# A helical minibinder at the surface of RutR

The target is the HTH-type transcriptional regulator RutR from an unclassified Marinobacterium.

Target sequence: MNQDSNTGAIRQRNRQLIINAAVREFAQKGFSGTTVQSIADRAELPKPNVHYYFGSKEALYQEVLTHILSLWDGSLDLLVAEDDPKAFITEYISKKITFSRENPEASRIFAAEVINGAPHMKKRFGKQYHEWFTGRCDIIKQWQSTGKVNPDLSAEHLLFIIWASTQHYADYELQVKAALGQRRLNLEVYDQAEKTLTALVLAGMQIS

Starting binder sequence: MSSASSARRRAFKRRLVERVTAYVSENVKDPDLQYAAKEAGFKVVFEAAEQGLFGRGDEEVLAKAKAVIRKYIQ

The two are predicted to dock like this:
């Protein structure tokens, strides 16, 4: 008898349907313009079900922001001094471009939040965030001190440039489509972006 | 000192960082505490790697990391 398994699978599916609907609503309307009712309507679930899984619009929005950060941060959490710099950077840019291709709405939610002063996540960008970020940069600085990476680069600004350039394809997708004369960005656009960004970054890092 | 030793240390660090990050994500519900919780756990992992605690040490190191992270759950 698989009733508990079916109940668990249905609950997981409904939770994911609500998150997907919330991402689309928040990306399109912003936090203030989105209601729990509009999320429920898009998910094709009753409003009480949304409240059952997430409690409030704020809690759901926090869940979305936390998930986006965990995916981006996870790539840098894995950075260790023993990594090969070329291999790490190549994979990192690839993951960032893949996120922009697969989750452009999620990227835009985060971008809009931070551009507006991060009213719902400002506390996350305090002392502990700085310490985490410094720890990631220190690994790049170890590469620089051992001659593996160009010592004239700023480790901090290298990461900021990779973030900005990869997220551009999601955050400014409309402008990229217009510039390239495309109704949709196909896989070749993302492949060329990844190759171009990787080549530029590796050249600046002076990695053959 | 050798490329094989470096590869083992890298693999150990990455395995345990992945497990620490998953544990924080699952158990530290206050998003304001997640960076602190991760850094506390990562310190345990990196210190263990420096001491050469590979192999059987994974579960012991993870248990120590979880212990320091639990301070951010309660």
């Amino acid at each position: 008898m698989n009733q508990d398994s079916n109940t668990g699978a249905i609950r997981q599916r409904n939770r994911q349907l609500i998150i997907n609907a919330a991402v689309r609503e928040f990306a399109q309307k912003g936090f203030s313009g989105t209601t729990v009712q509009s999320i429920a309507d898009r998910a094709e679930l009753p409003k009480p079900n949304v409240h059952y899984y997430f409690g409030s619009k704020e809690a759901l929005y926090q869940e979305v922001l936390t998930h986006i950060l965990s995916l981006w941060d996870g790539s840098l959490d894995l950075l260790v001094a023993e990594d090969d710099p070329k291999a790490f950077i190549t994979e990192y840019i690839s993951k960032k471009i893949t996120f922009s291709r697969e989750n452009p709405e999620a990227s835009r939610i985060f971008a809009a939040e931070v551009i507006n002063g991060a009213p719902h996540m400002k506390k996350r960008f305090g002392k502990q965030y700085h310490e985490w970020f410094t720890g990631r940069c220190d690994i790049i600085k170890q590469w620089q001190s051992t001659g593996k990476v160009n010592p004239d680069l700023s480790a901090e600004h290298l990461l900021f440039i990779i973030w900005a350039s990869t997220q551009h394809y999601a955050d400014y997708e409309l402008q990229v489509k217009a510039a390239l004369g495309q109704r949709r960005l196909n896989l070749e656009v993302y492949d060329q972006a990844e190759k171009t960004l990787t080549a530029l970054v590796l050249a600046g890092m002076q990695i053959s | 000192m050798s490329s094989a030793s470096s590869a083992r240390r890298r693999a150990f660090k990455r395995r345990l960082v992945e497990r620490v990050t998953a544990y924080v994500s699952e158990n530290v519900k206050d998003p304001d505490l997640q960076y602190a919780a991760k850094e506390a756990g990562f310190k345990v992992v990196f210190e263990a790697a420096e001491q050469g605690l590979f192999g059987r040490g994974d579960e012991e190191v993870l248990a120590k990391a979880k212990a320091v992270i639990r301070k951010y759950i309660q």

All structures and binding effects described here are predicted by computation, and none has been measured.

## Charged and polar contacts on both helices

The first mutant changes the binder's Arg10 to Leu, Lys13 to Glu and Glu39 to Asp. On helix 1, Arg10 and Lys13 form salt bridges with the target's Asp83 and Glu82, respectively. On helix 2, Glu39 pairs with the target's Arg136 and rests against its Trp132. Predicted binding is much weaker, and the starting design remains the incumbent, the best design so far. No reliable binding arrangement emerges. Removing positive charge opposite an acidic loop is a plausible cause, though the swaps cannot be judged separately.

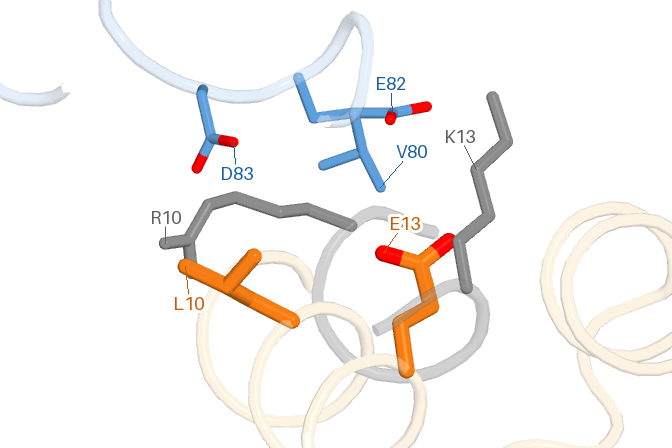
Arg10 to Leu and Lys13 to Glu near the target's Val80, Glu82 and Asp83, with old side chains gray, new ones orange and target residues blue. In every panel, a dashed line is a polar contact in that particular model; only those that persist from model to model count as bonds in the text.

Next come Pro31 to Lys and Tyr35 to His, on helix 2. Pro31 touches the target's Arg124, while Tyr35 hydrogen-bonds to the target's Asp73 and lies against Gln128, Tyr129 and Trp132. This mutant is far less likely to bind, by the model, which cannot place it with confidence. Histidine may fill the tyrosine's site poorly, and lysine may be repelled by Arg124.

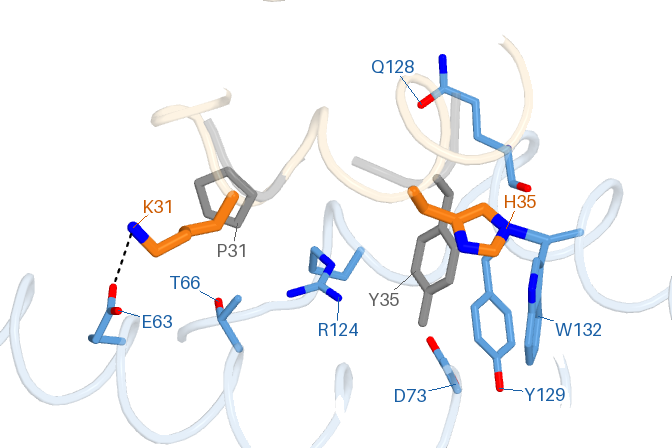
Tyr35 to His and Pro31 to Lys, with the target's Asp73, Arg124, Tyr129 and Trp132.

Lys38 to Glu and Glu39 to Ala alter neighboring binder residues that form salt bridges with the target's Asp77 and Arg136, respectively. The pair is computed to be highly unfavorable, with no trustworthy pose. Neither bridge is chemically possible now, and Glu38 would probably face a like charge.

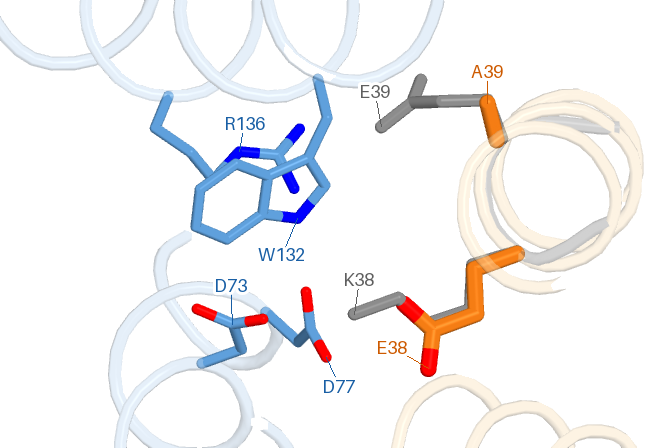
Lys38 to Glu and Glu39 to Ala, laid onto the earlier pose beside the target's Asp77 and Arg136.

Another mutant combines Arg14 to Glu with Pro31 to Ala. Arg14, on helix 1, lies against the target's Leu78, hydrogen-bonds to its backbone and pairs with Asp83; Pro31 meets the target's Arg124. Predicted binding is weaker. The binder shifts, and Ala31 only grazes Arg124. Glu14 still touches Leu78 but loses the polar links and sits near the target's like-charged Glu91, while the binder's Arg9 and Arg10 slip off the target's Glu82. The charge reversal may have loosened helix 1.

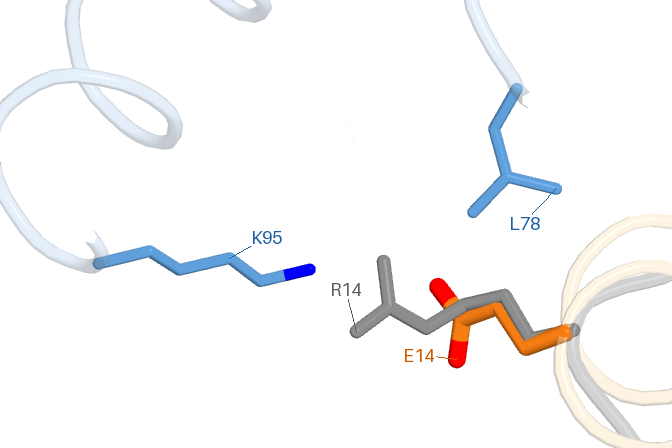
Arg14 to Glu near the target's Leu78 and Lys95, with the old binder laid onto the new pose.

Lys13 to Arg, Glu18 to Leu and Lys38 to Glu arrive together. The original residues contact the target's Val80 and Glu82, its Leu78, and its Asp77, respectively. The mutant is predicted to bind far more weakly, and its position is unresolved. Glu38 opposite Asp77 is again a suspect, although it is never tested alone.

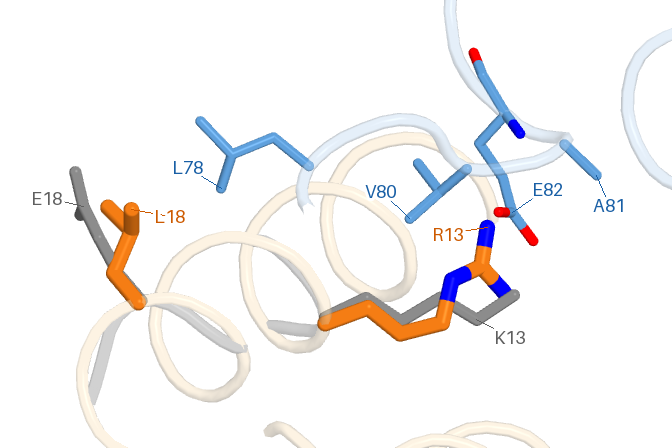
Lys13 to Arg and Glu18 to Leu, laid onto the earlier pose beside the target's Leu78, Val80 and Glu82.

Arg14 to Gln, made alone, replaces the binder's link to the target's Leu78 backbone and Asp83 with a neutral side chain. The swap is computed to be unfavorable. Gln14 keeps only the packing against Leu78, the binder shifts, and its Arg9 again parts from the target's Glu82. Since this happens without an added negative charge, the lost hydrogen bond and salt bridge probably matter in themselves.

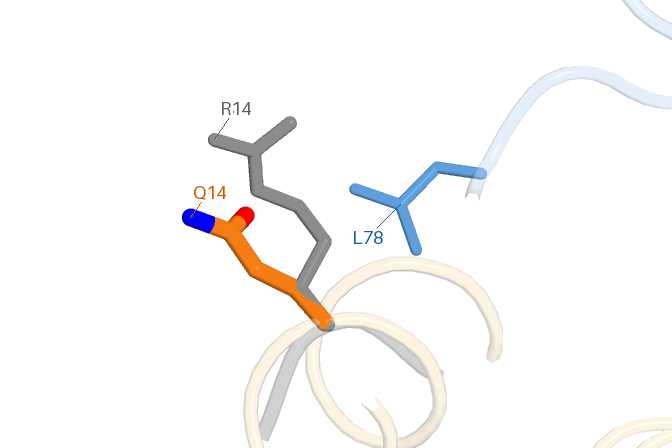
Arg14 to Gln beside the target's Leu78, with the old binder laid onto the new pose.

## The helical face from Asp77 to Arg136

Ala36 to Asn enlarges a helix 2 residue that sits against the target's Gln128. By the model, binding becomes much less likely, and no dependable complex is found. There may be little room here, and asparagine also suits a helix less well than alanine.

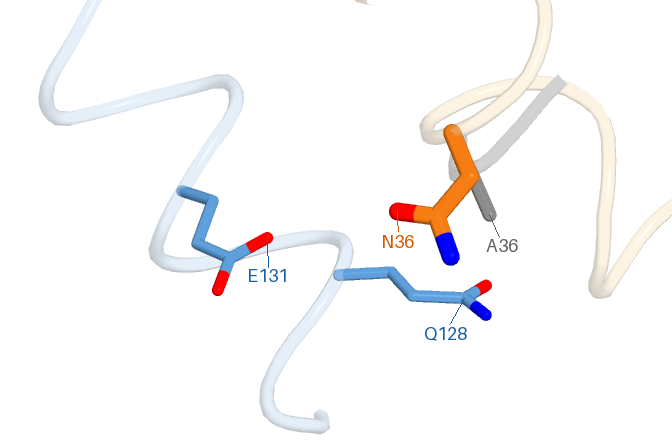
Ala36 to Asn near the target's Gln128 and Glu131.

The binder's Thr21, on helix 1, only brushes the target's Asp77. With Thr21 to Lys, predicted binding is weaker. Yet Lys21 packs against Asp77 and forms a salt bridge with it, so the contacts do not explain the result. An added ion pair is no guarantee of a better design.

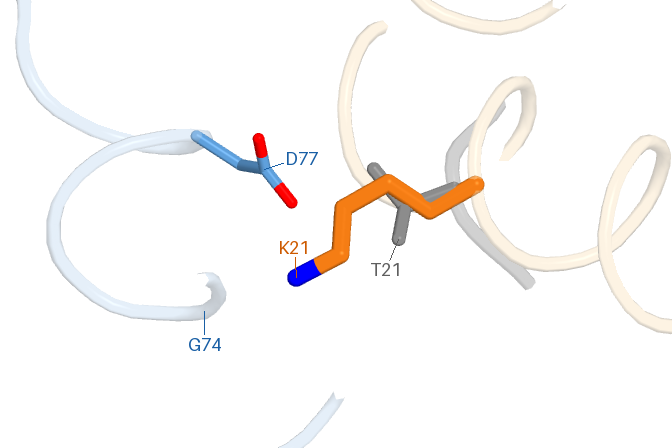
Thr21 to Lys near the target's Gly74 and Asp77.

Asp32 to Tyr puts an aromatic ring on helix 2, where the aspartate touches the target's Lys123. This mutant is predicted to bind more weakly. Tyr32 reaches the target's Arg124 as well as Lys123, but the wider contact may not repay the loss of negative charge beside these basic residues.

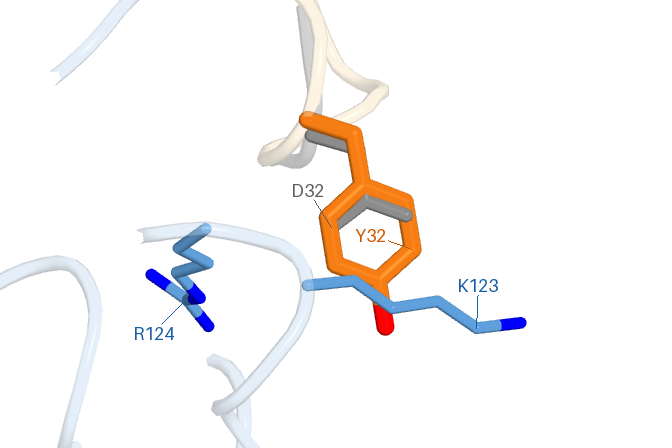
Asp32 to Tyr with the target's Lys123 and Arg124.

Lys38 to Met and Glu39 to Lys revisit the binder's salt bridges to the target's Asp77 and Arg136. The combination is computed to be strongly unfavorable and yields no credible pose. Methionine cannot pair with Asp77, and Lys39 could repel Arg136; either or both may contribute.

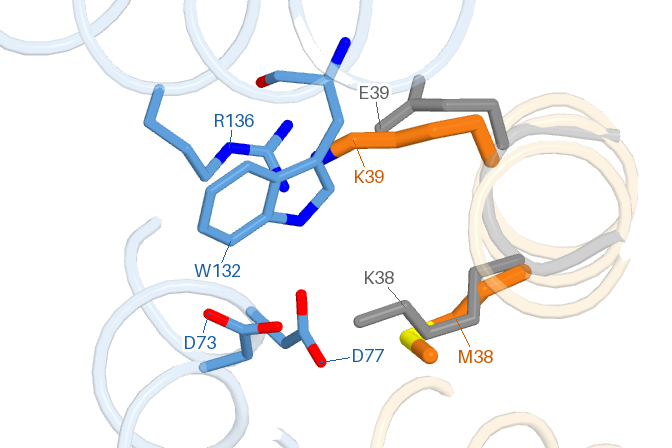
Lys38 to Met and Glu39 to Lys, laid onto the earlier pose beside the target's Asp77 and Arg136.

## Around Leu78 and Val80

The next mutant carries Lys13 to Ile, Val17 to Tyr and Lys38 to Arg. Lys13 contacts the target's Val80 and Glu82, Val17 on helix 1 nestles against the target's Asp77 and Leu78, and Lys38 pairs with that same Asp77. Predicted binding is far weaker, with the binder's placement uncertain. Arginine preserves the charge at 38, but isoleucine cannot form a salt bridge, and tyrosine may be too bulky for the valine's space.

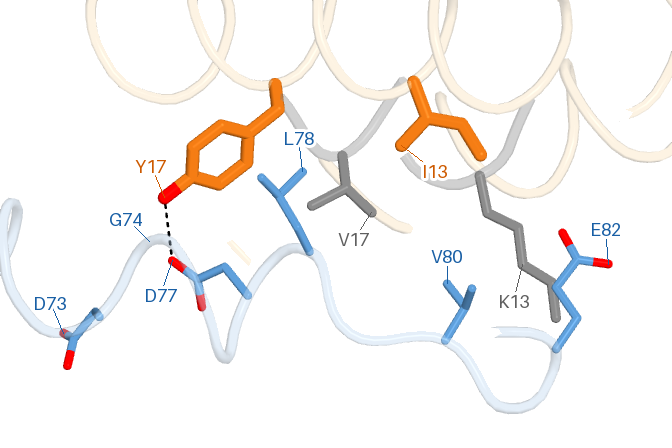
Val17 to Tyr and Lys13 to Ile near the target's Asp77, Leu78, Val80 and Glu82.

Lys13 to Glu returns, now with Glu18 to Met and Phe42 to Trp. Lys13 pairs with the target's Glu82, Glu18 touches its Leu78, and Phe42 on helix 2 covers its Asp77. The model rates this mutant much less likely to bind and settles on no convincing arrangement. Repulsion between Glu13 and Glu82 would fit both mutants that carry this swap, though the larger ring at 42 may also interfere.

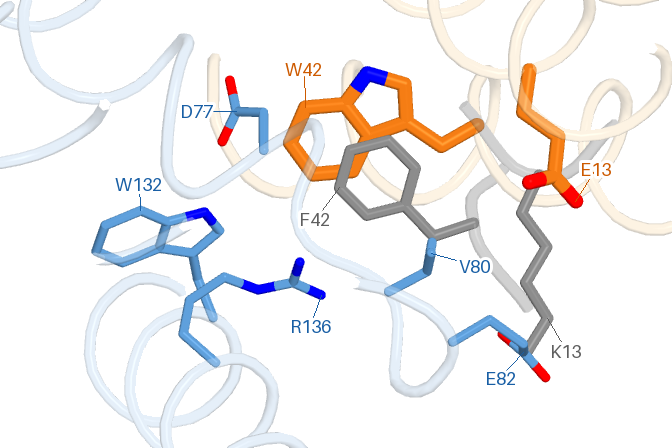
Phe42 to Trp and Lys13 to Glu with the target's Asp77, Val80 and Glu82.

Val17 to Ile adds one carbon to the binder's side chain against the target's Asp77 and Leu78. Predicted binding is stronger, and this mutant becomes the incumbent. Ile17 keeps the same partners, while the binder's Phe46 loses touch with the target's Val80. The likeliest reading is that isoleucine fills the space a little more snugly while keeping valine's branched, nonpolar character.

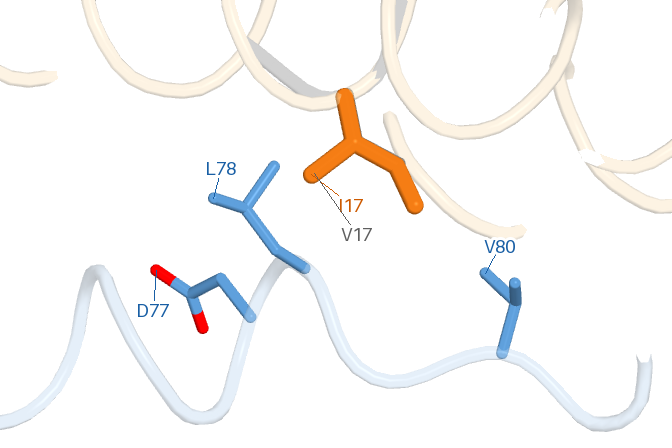
Val17 to Ile beside the target's Asp77, Leu78 and Val80.

## Helix 2 and the edges of the site

On the Ile17 incumbent, Tyr35 to Arg replaces the ring that hydrogen-bonds to the target's Asp73 and packs among Gln128, Tyr129 and Trp132. The swap is computed to be unfavorable. Arg35 forms a salt bridge with Asp73, hydrogen-bonds to the target's Arg124 backbone and still touches Tyr129 and Trp132. However, the Gln128 contact goes, the binder's Lys38 stops packing against the target's Asp77, and the binder's Glu39 comes close to that like charge. A flexible chain apparently fits this partly aromatic site less well than tyrosine.

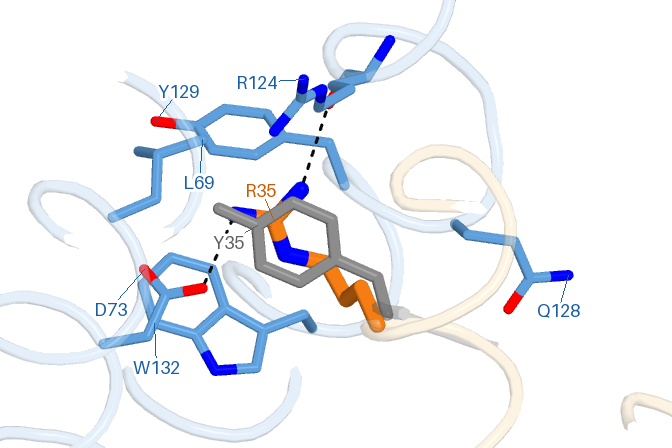
Tyr35 to Arg among the target's Asp73, Arg124, Tyr129 and Trp132.

Pro31 to Val, Glu39 to Lys and Phe42 to His span helix 2, where the old residues meet the target's Arg124, Arg136 and Asp77, respectively. This mutant is predicted to bind more weakly than the incumbent. Val31 now touches the target's Thr66, Lys39 pairs with its Glu131, and His42 stays on Asp77. The binder's Glu18 and Ala36 lose their contacts with the target's Leu78 and Gln128, which suggests a poorer overall fit that cannot be traced to one swap.

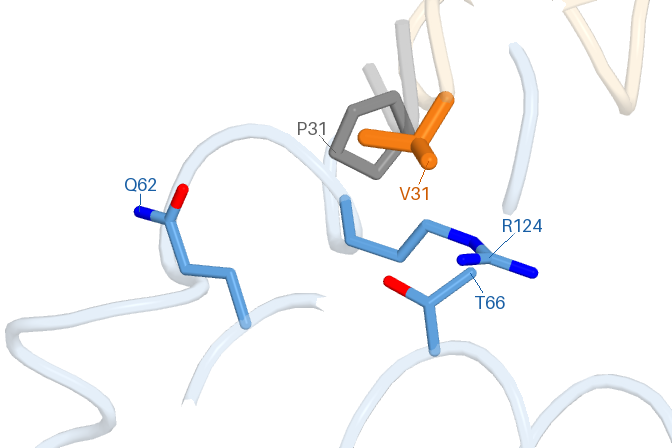
Pro31 to Val near the target's Gln62, Thr66 and Arg124.

Another mutant brings Ser6 to Lys, Asp32 to Glu and Glu39 to Thr. Ser6, early in helix 1, only skims the target's Glu82; Asp32 touches the target's Lys123, and Glu39 pairs with its Arg136. Binding is more likely, by the model, and all three swaps join Ile17 in the new incumbent. Lys6 packs against Glu82, though near the target's like-charged Lys148. Glu32 stays against Lys123, and Thr39 makes only glancing contact with the target's Trp132. Extra positive charge by the acidic loop may help, but no swap is isolated. The bridge to Arg136 is evidently dispensable in this setting.

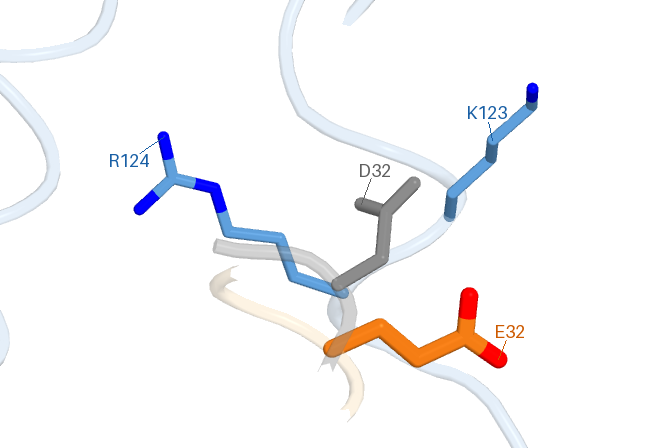
Asp32 to Glu with the target's Lys123 and Arg124.

## Helix 1 against Leu78

Arg14 to Lys and Glu18 to Ile change binder residues that both lie against the target's Leu78, with Arg14 also bonding to its backbone and to Asp83. The mutant is predicted to bind more tightly and takes over as incumbent. Lys14 no longer packs against Leu78 but keeps the hydrogen bond and salt bridge that glutamate and glutamine lost. Ile18 gives Leu78 a nonpolar partner and removes a negative charge near an acidic surface. Either swap could account for the gain.

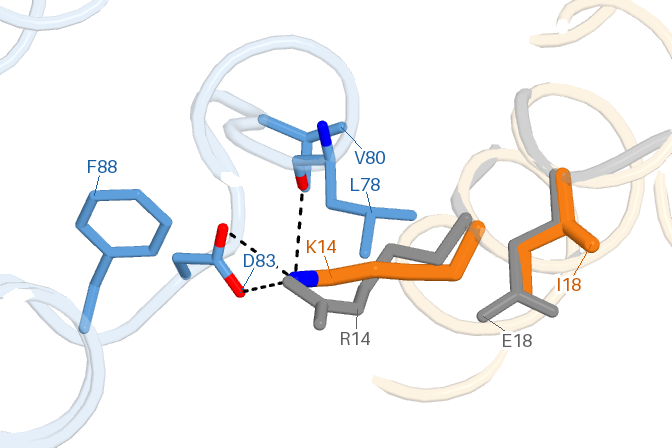
Arg14 to Lys and Glu18 to Ile near the target's Leu78, Val80, Asp83 and Phe88.

## What the RutR surface asks of a binder

That last mutant is the best design overall, carrying Lys6, Lys14, Ile17, Ile18, Glu32 and Thr39. Its predicted binding is much stronger than that of the starting design, and its interface is modelled with confidence.

Final binder sequence: MSSASKARRRAFKKRLIIRVTAYVSENVKDPELQYAAKTAGFKVVFEAAEQGLFGRGDEEVLAKAKAVIRKYIQ

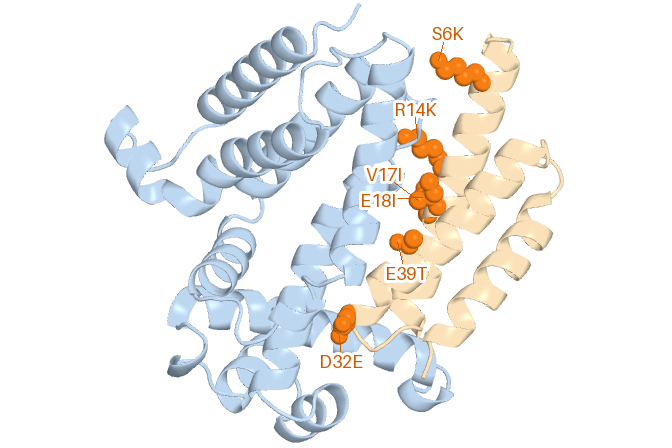
The final complex, with the target pale blue, the binder pale orange and side chains that differ from the start as orange spheres.

The predictions favor a positively charged helix 1 facing the target's Glu82 and Asp83, with salt bridges from binder positions 9, 10, 13 and 14. Position 14 is best served by lysine or arginine, which can also hydrogen-bond to the target's Leu78 backbone. Leu78 itself suits branched, nonpolar partners: isoleucine at binder position 17 has direct support, while isoleucine at 18 is supported only as part of a pair.

On helix 2, the predictions favor tyrosine at 35 for the target's Asp73, Tyr129 and Trp132, and a small alanine at 36 against its Gln128. Lys38 and Phe42 remain against the target's Asp77, though neither is tested alone. Position 39 need not be charged.

The computed results argue against acidic residues at binder positions 13, 14 and 38, tyrosine at 32 and lysine at 21. They also caution against trusting a new salt bridge for its own sake, since preserving the existing polar links and refining the fit around them fares better on this surface.